Target, the CPXCG motif-containing cysteine-rich protein of the Alteromonas/Salinimonas group: MNANEQHEYMCPHCNHINEIEHDCIRNMYKEQYTKCSECGANLEIVPADGIGDQINLVVSVAAPDNAIS

Starting nanobody binder (both chains numbered sequentially): QVQLVESGGGSVQAGGSLRLSCAASGQSLSNFVAGWFRQAPGKEREGVAALNPVLRRTYYADSVKGRFTVSLDNAKNTVYLQMNSLKPEDTALYYCAAVDPRTATNANEGLVDYWGQGTQVTVSA

Computed backbone of the complex, before any changes:
Amino acid sequence: MNANEQHEYMCPHCNHINEIEHDCIRNMYKEQYTKCSECGANLEIVPADGIGDQINLVVSVAAPDNAIS
Amino acid sequence: QVQLVESGGGSVQAGGSLRLSCAASGQSLSNFVAGWFRQAPGKEREGVAALNPVLRRTYYADSVKGRFTVSLDNAKNTVYLQMNSLKPEDTALYYCAAVDPRTATNANEGLVDYWGQGTQVTVSA
Repeated sequence: MNANEQHEYMCPHCNHINEIEHDCIRNMYKEQYTKCSECGANLEIVPADGIGDQINLVVSVAAPDNAIS
Repeated sequence: QVQLVESGGGSVQAGGSLRLSCAASGQSLSNFVAGWFRQAPGKEREGVAALNPVLRRTYYADSVKGRFTVSLDNAKNTVYLQMNSLKPEDTALYYCAAVDPRTATNANEGLVDYWGQGTQVTVSA
């Protein structure tokens, strides 16, 4: 039902609010990579459990050797 | 550096209400996911409610939805937990928590940056 749901997260480098579609979250507890839409930093996102069974996006700046073009 | 101090705990009869306060010093809570966890005797600490003011999102455990409300007073740098329709199973030590919104969008115990010391809530039948 909520396949079009957007999940927001803050870039840890520049504080810009980014979005990821629910359908792009592939596996709980597995890292995936994207770029900040504002500053271009490579980001690691790990979807995890949160309060209320609401997804918790754990975000960090990715190491340089995990760059995504 | 952030210090969190809880208050407002106590004893109340079932069906009653309490408001917990968590006053922060050092940094503004408007820059954190502020939340409440609780631990009943013999149980693991569980998430109760959280407010992410950056994303303007609130989160509640299913067991407290409709009864508890989390809110933030920026002027007092204080997060509140309004607890209504209290039940004996709400009896627990309640902890205030702050999470960096740059690292997480919600809260869970493993990612909390700052904890308070806890305040006891006891609900008698």

All structures and binding effects here are computed, so read them as predictions, not measurements.

## Variant 1

Problem: Binder Leu55, in CDR2, contacts target Glu8 and Ile17. Binder Asn106, in CDR3, nestles against target Gly50, Ile51 and Asn56 and hydrogen-bonds to the target's Ile51 and Gln54 backbone. What do Leu55His and Asn106Phe do to predicted affinity?

Solution: They lower it sharply, leaving no reliable binding arrangement. Phenylalanine cannot make asparagine's side-chain hydrogen bonds, though either substitution could be responsible.

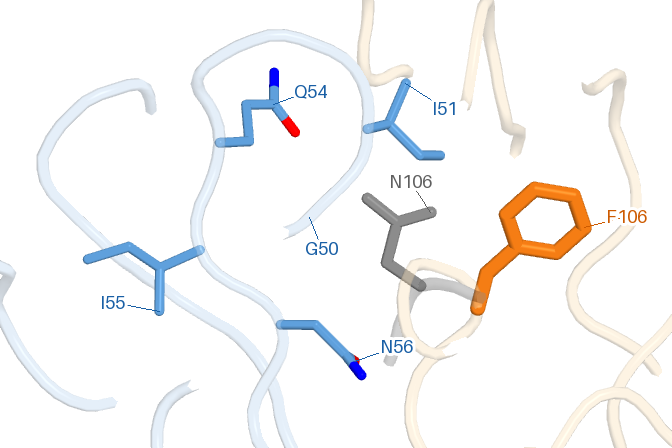
Asn106Phe near target Gly50, Ile51 and Asn56, with the old side chain gray, the new one orange and target residues blue. Only one of the repeated predictions is pictured each time, with dashes for its possible hydrogen bonds; the discussion ignores those that don't recur across predictions.

## Variant 2

Problem: In CDR3, Thr103 and Ala107 form backbone hydrogen bonds with target Val59 and Ile51, respectively. How would Thr103Val and Ala107Leu change modelled engagement?

Solution: They strengthen it, and this becomes the working design. The backbone bonds persist. Leucine may cover the target's hydrophobic Ile51 more fully, but neither substitution is tested alone.

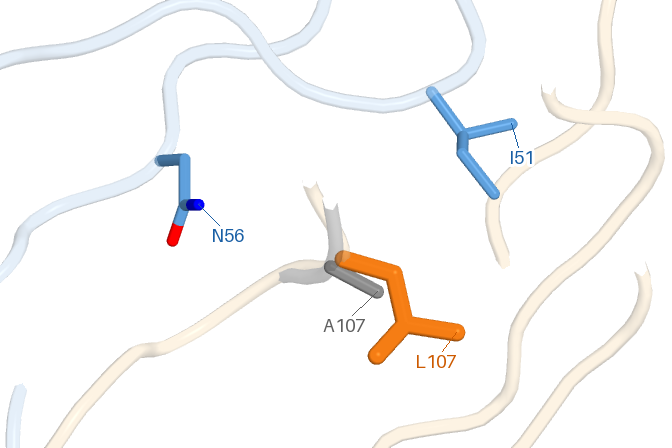
Ala107Leu beside target Ile51 and Asn56.

## Variant 3

Problem: Pro101, in CDR3, only grazes target Met10. Does Pro101Ala leave predicted binding unchanged?

Solution: No, binding goes up, and the substitution is kept. Alanine also just grazes that methionine, but binder Thr105 now rests against target Leu57. Removing proline's rigid ring may let the loop settle.

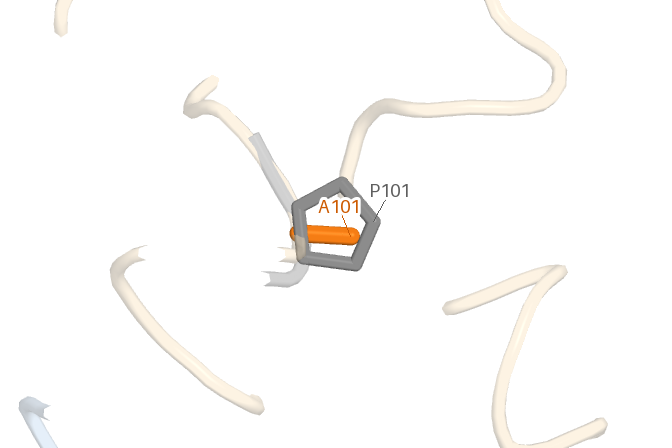
Pro101Ala, with no target residue close enough to draw.

## Variant 4

Problem: In CDR3, Thr105 contacts target Tyr9 and Leu57, hydrogen-bonding to the latter's backbone, while Leu111 skims target Val58. What do Thr105Tyr and Leu111Thr do to predicted affinity?

Solution: It drops steeply, with no dependable docking. Tyrosine probably overfills threonine's snug site, although Leu111Thr may contribute.

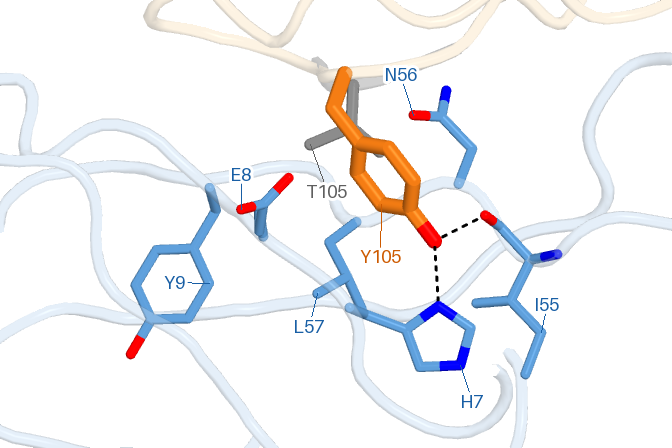
Thr105Tyr near target Tyr9, Asn56 and Leu57.

## Variant 5

Problem: Arg57, in CDR2, forms a salt bridge with target Glu8, and Asn106 grips the target's Gly50–Asn56 stretch. How would Arg57Asn and Asn106Arg change modelled engagement?

Solution: They weaken it greatly, and the binder's placement becomes uncertain. Removing the bridging charge or crowding position 106 could each explain this.

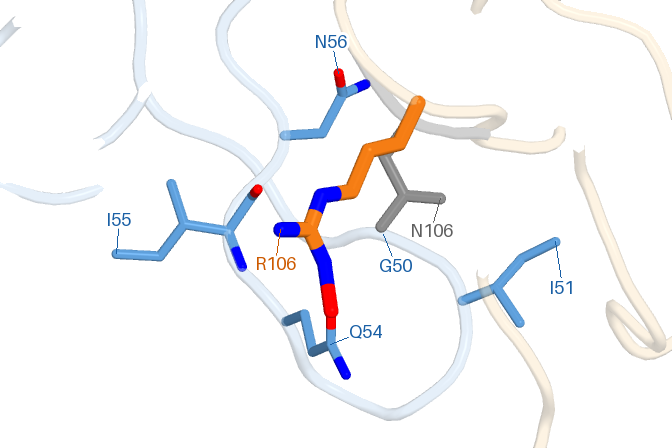
Asn106Arg near target Ile51, Gln54 and Asn56.

## Variant 6

Problem: Ala50, in CDR2, lies just within reach of target Ile51. Does Ala50Lys leave predicted binding unchanged?

Solution: No, it falls drastically, and no convincing complex emerges. A long, charged side chain probably fits badly beside this hydrophobic residue.

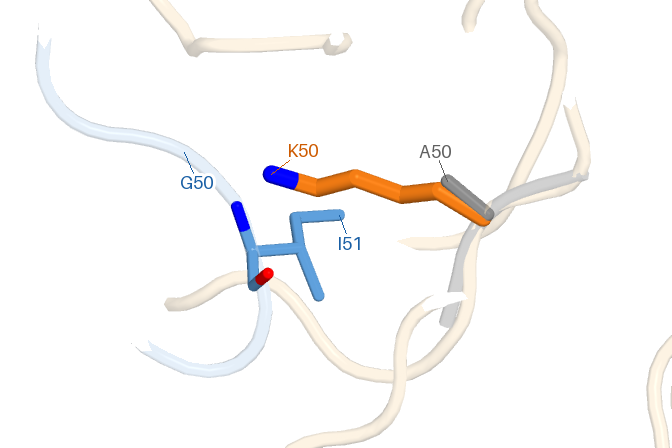
Ala50Lys, laid onto the earlier design's pose, near target Gly50 and Ile51.

## Variant 7

Problem: Leu55 contacts target Glu8 and Ile17, and Asn106 bonds to the target's Ile51 and Gln54 backbone. What do Leu55Gln and Asn106Thr do to predicted affinity?

Solution: They lower it sharply. Gln55 bonds to the backbone of target Glu8 but leaves Ile17. Thr106 holds only target Asn56, and binder Phe37 loses target Ile51. Threonine seems too short to replace asparagine's hydrogen bonds.

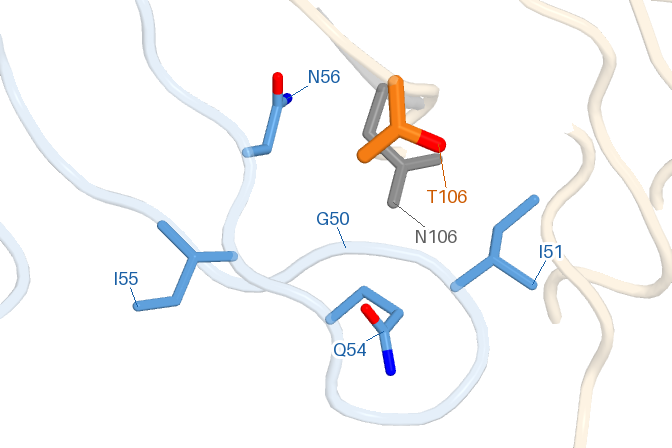
Asn106Thr near target Ile51, Gln54 and Asn56.

## Variant 8

Problem: Arg102, in CDR3, lies against target Met10 and Pro12, while Asn106 holds the target's Ile51 loop. How would Arg102Met and Asn106Tyr change modelled engagement?

Solution: It becomes far weaker, without a trustworthy pose. A bulky ring at 106 is again a suspect, and methionine's effect cannot be separated.

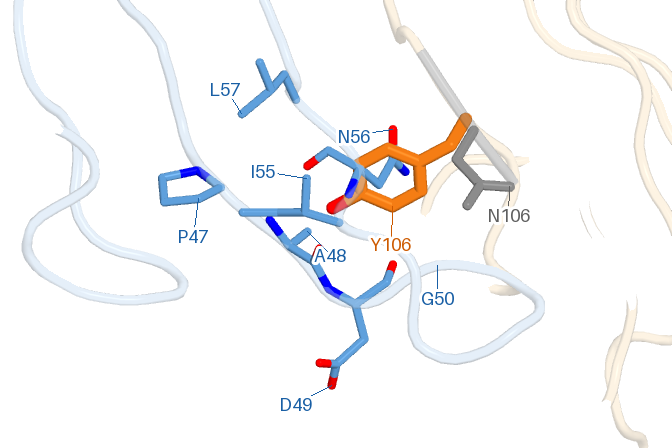
Asn106Tyr, laid onto the earlier design's pose, near target Asp49, Gly50 and Asn56.

## Variant 9

Problem: In CDR3, Ala104 brushes target Asn56 through Val58, and Leu107 sits against target Ile51. Do Ala104Lys and Leu107Ile leave predicted binding unchanged?

Solution: Yes, essentially, so the working design stays. Ile107 preserves leucine's contacts. Lys104 reaches target Val58 and Val103 gains target Pro12, but Asn106 loses its packing against target Ile51. These shifts may cancel.

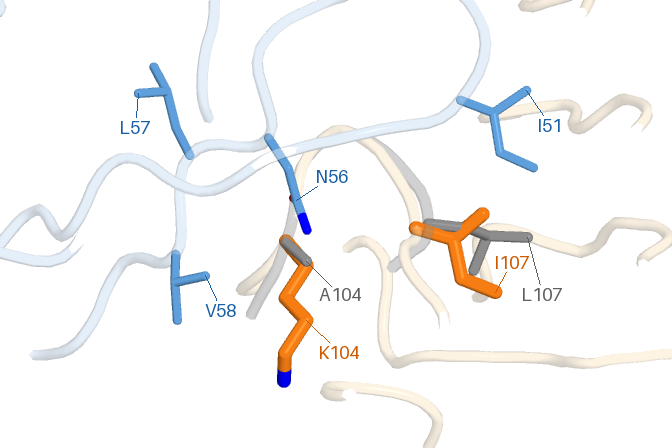
Leu107Ile and Ala104Lys near target Ile51, Asn56 and Val58.

## Variant 10

Problem: Leu55 touches target Glu8 and Ile17, and Asn108, in CDR3, hydrogen-bonds to the backbone of target Asp49. What do Leu55Gln and Asn108Asp do to predicted affinity?

Solution: They lower it. Gln55 trades its packing for a bond to the target's Glu8 backbone. Asp108 loses asparagine's hydrogen bond and may be repelled by target Asp49. The milder loss suggests that Asn106Thr added to variant 7's decline.

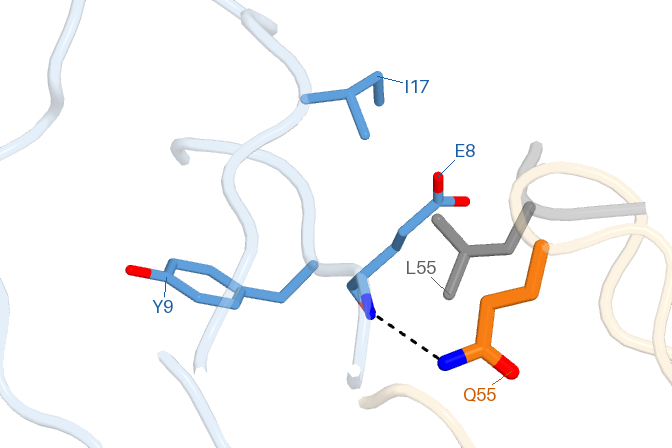
Leu55Gln near target Glu8, Tyr9 and Ile17.

## Variant 11

Problem: Asn52, in CDR2, has no lasting target contact, and Val103 pairs with the backbone of target Val59. How would Asn52His and Val103Thr change modelled engagement?

Solution: They strengthen it, and both join the working design. His52 meets target Met10, while the restored Thr103 keeps the backbone bond. The ring's contact with methionine is a plausible, though unisolated, cause.

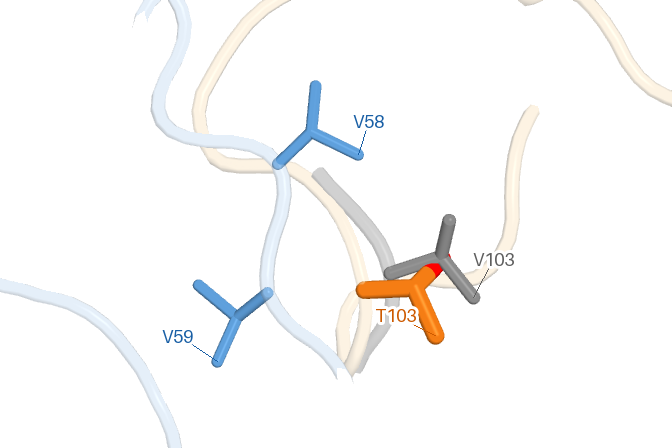
Val103Thr beside target Val58 and Val59.

## Variant 12

Problem: His52 leans on target Met10, and Ala104 skims target Asn56 and Leu57. Do His52Arg and Ala104Ile leave predicted binding unchanged?

Solution: No, it goes far down. Arg52 exchanges target Met10 for a bond to the Glu8 backbone, and Ile104 meets target Asn56. Binder Phe37 and Leu55 lose target Ile51 and Ile17, respectively, so the new contacts apparently cost hydrophobic packing.

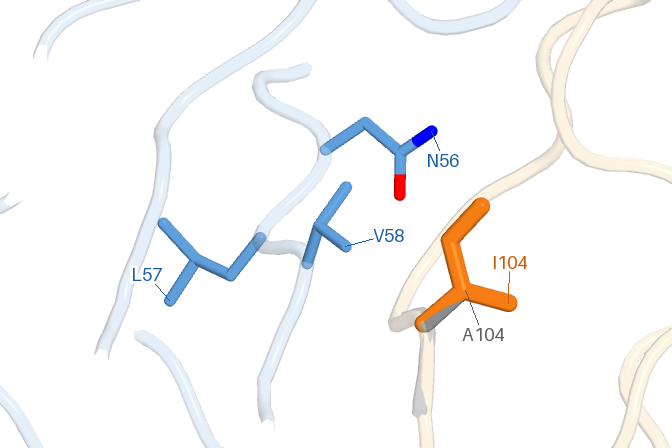
Ala104Ile near target Asn56, Leu57 and Val58.

## Variant 13

Problem: In CDR2, Leu55 contacts target Glu8 and Ile17, and Tyr59 contacts target Ile51 and Gln54. What do Leu55Tyr and Tyr59Trp do to predicted affinity?

Solution: They reduce it greatly. Both rings keep those partners, but His52 loses target Met10 and Asn106 loses its bond to target Gln54. The added bulk may shift the binder.

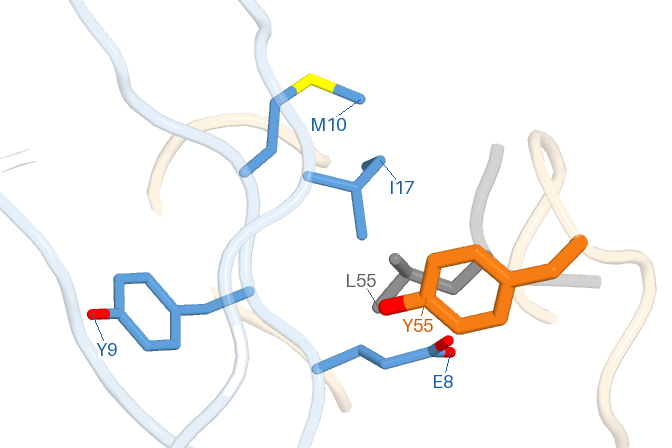
Leu55Tyr near target Glu8, Met10 and Ile17.

## Variant 14

Problem: Thr105 touches target Tyr9 and bonds to target Leu57 through both backbone and side chain. How would Thr105Asp change modelled engagement?

Solution: It weakens it severely. Asp105 loses target Tyr9 and the backbone pairing with Leu57, while His52 and Asn106 slip as in variant 13. A charge probably suits this partly hydrophobic site poorly.

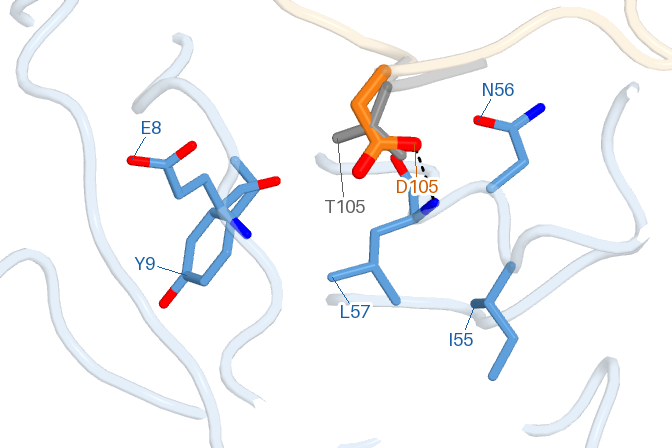
Thr105Asp near target Tyr9, Asn56 and Leu57.

## Variant 15

Problem: Val54, in CDR2, touches target Met10, and Asn108 bonds to the target's Asp49 backbone. Do Val54Tyr and Asn108Arg leave predicted binding unchanged?

Solution: No, binding goes down. Tyr54 retains target Met10, and Arg108 swaps the hydrogen bond for a salt bridge with target Asp49. These contacts do not clearly explain the decline.

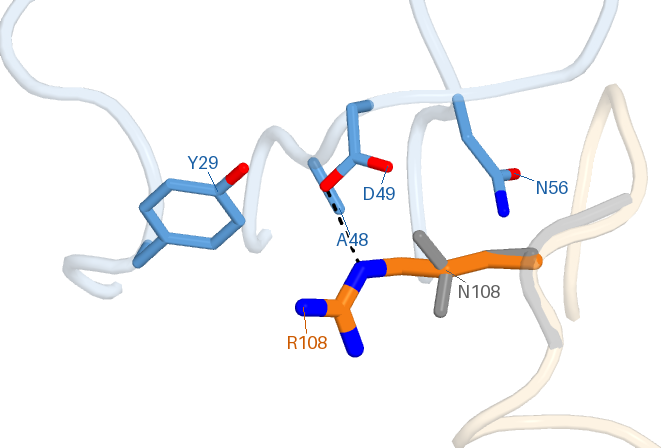
Asn108Arg near target Tyr29, Asp49 and Asn56.

## Variant 16

Problem: Arg102 rests against target Met10, and Asn106 bonds to the target's Ile51 loop. What do Arg102Tyr and Asn106Tyr do to predicted affinity?

Solution: It plunges, and the docking is unreliable. This echoes variant 8, pointing toward their shared Tyr106.

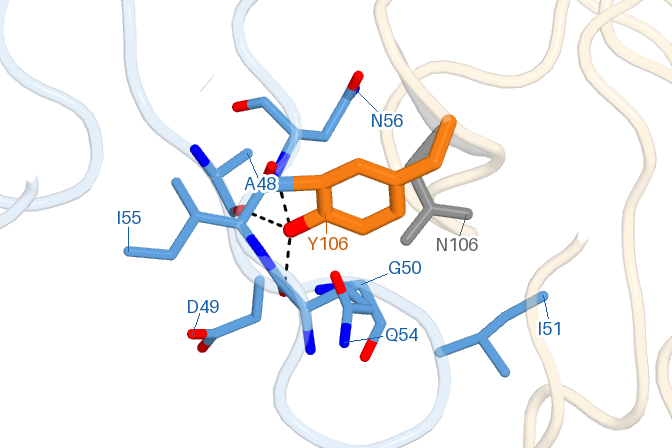
Asn106Tyr near target Gly50, Ile51 and Asn56.

## Variant 17

Problem: Tyr59 and Leu107 both contact target Ile51. How would Tyr59Asn and Leu107Ile change modelled engagement?

Solution: They weaken it. Both still touch target Ile51, but Ile107 lacks the backbone bond, Asn106 packs less fully, and His52 loses target Met10. Since variant 9 tolerated Ile107, losing tyrosine's broad ring is the likelier cause.

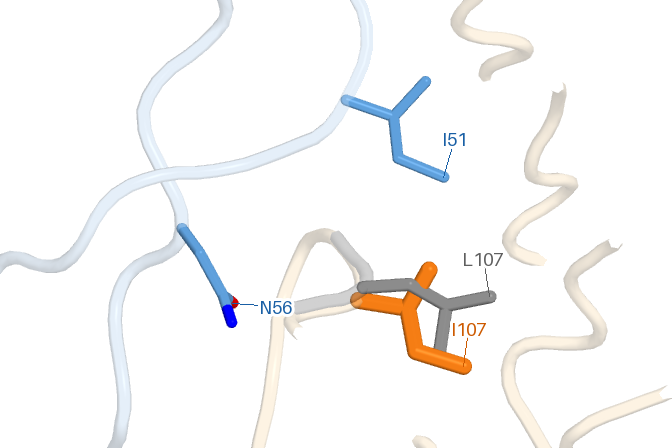
Leu107Ile beside target Ile51 and Asn56.

## Variant 18

Problem: Asn106 hydrogen-bonds to the backbone of target Ile51 and Gln54. Does Asn106Tyr alone leave predicted binding unchanged?

Solution: No, it falls steeply, with no credible pose. This substitution could by itself account for variants 8 and 16. The site seems to require asparagine's compact amide.

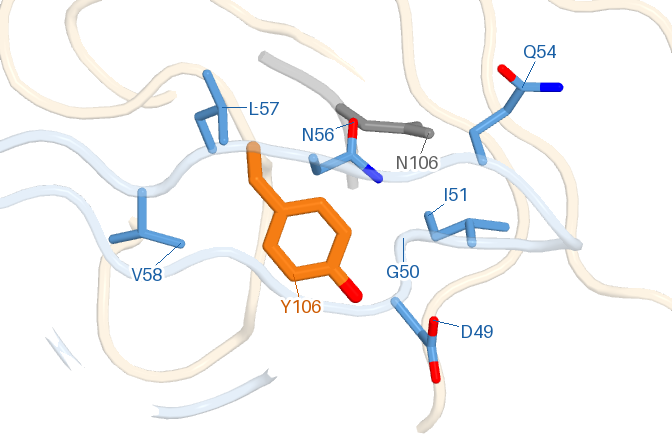
Asn106Tyr near target Ile51, Gln54 and Asn56.

## Variant 19

Problem: Leu55 contacts target Glu8 and Ile17, and Ala101 grazes target Met10. What do Leu55Lys and Ala101Val do to predicted affinity?

Solution: They lower it. Lys55 forms a salt bridge with target Glu8 but leaves Ile17. Val101 reaches target Met10, while His52 and Val54 lose it. The gains apparently do not repay the lost packing.

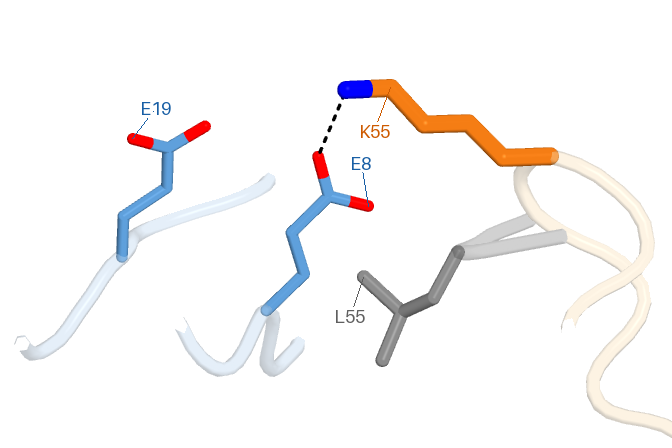
Leu55Lys near target Glu8 and Glu19, with the old binder laid onto the new pose.

## What the predictions favor

The best design is variant 11, carrying Asn52His, Pro101Ala and Ala107Leu. Its modelled interface is confident, and its predicted binding is far stronger than the starting design's.

Final sequence: QVQLVESGGGSVQAGGSLRLSCAASGQSLSNFVAGWFRQAPGKEREGVAALHPVLRRTYYADSVKGRFTVSLDNAKNTVYLQMNSLKPEDTALYYCAAVDARTATNLNEGLVDYWGQGTQVTVSA

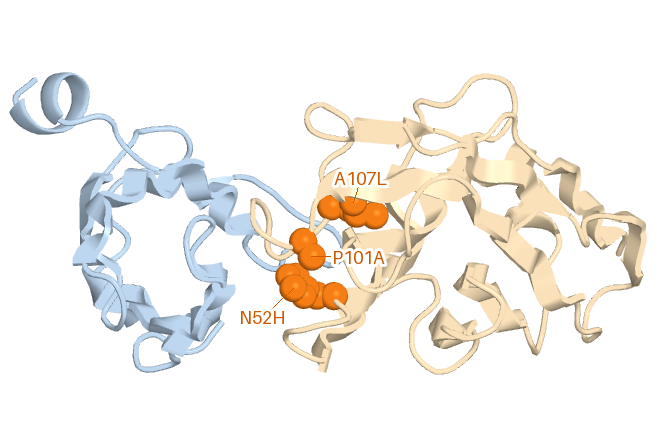
The final complex, with the target pale blue, the binder pale orange and side chains that differ from the start as orange spheres.

The predictions favor a CDR3 whose backbone pairs with target Val59, Leu57 and Ile51 through binder positions 103, 105 and 107. Compact polar side chains add hydrogen bonds to the target's backbone: Thr105 to Leu57, Asn106 to Ile51 and Gln54, and Asn108 to Asp49. Alanine suits position 101 better than proline.

Around this core, the models favor hydrophobic cover from moderately sized or aromatic side chains. Binder Phe37, Tyr59 and Leu107 surround target Ile51; His52, Val54 and Arg102 meet target Met10; and Leu55 reaches target Ile17.

They disfavor replacing binder Asn106, putting aspartate at 105 or putting lysine at 50. Paired substitutions also caution, less certainly, against a ring at 105, against replacing Leu55 or Tyr59, and against trading existing contacts for new salt bridges.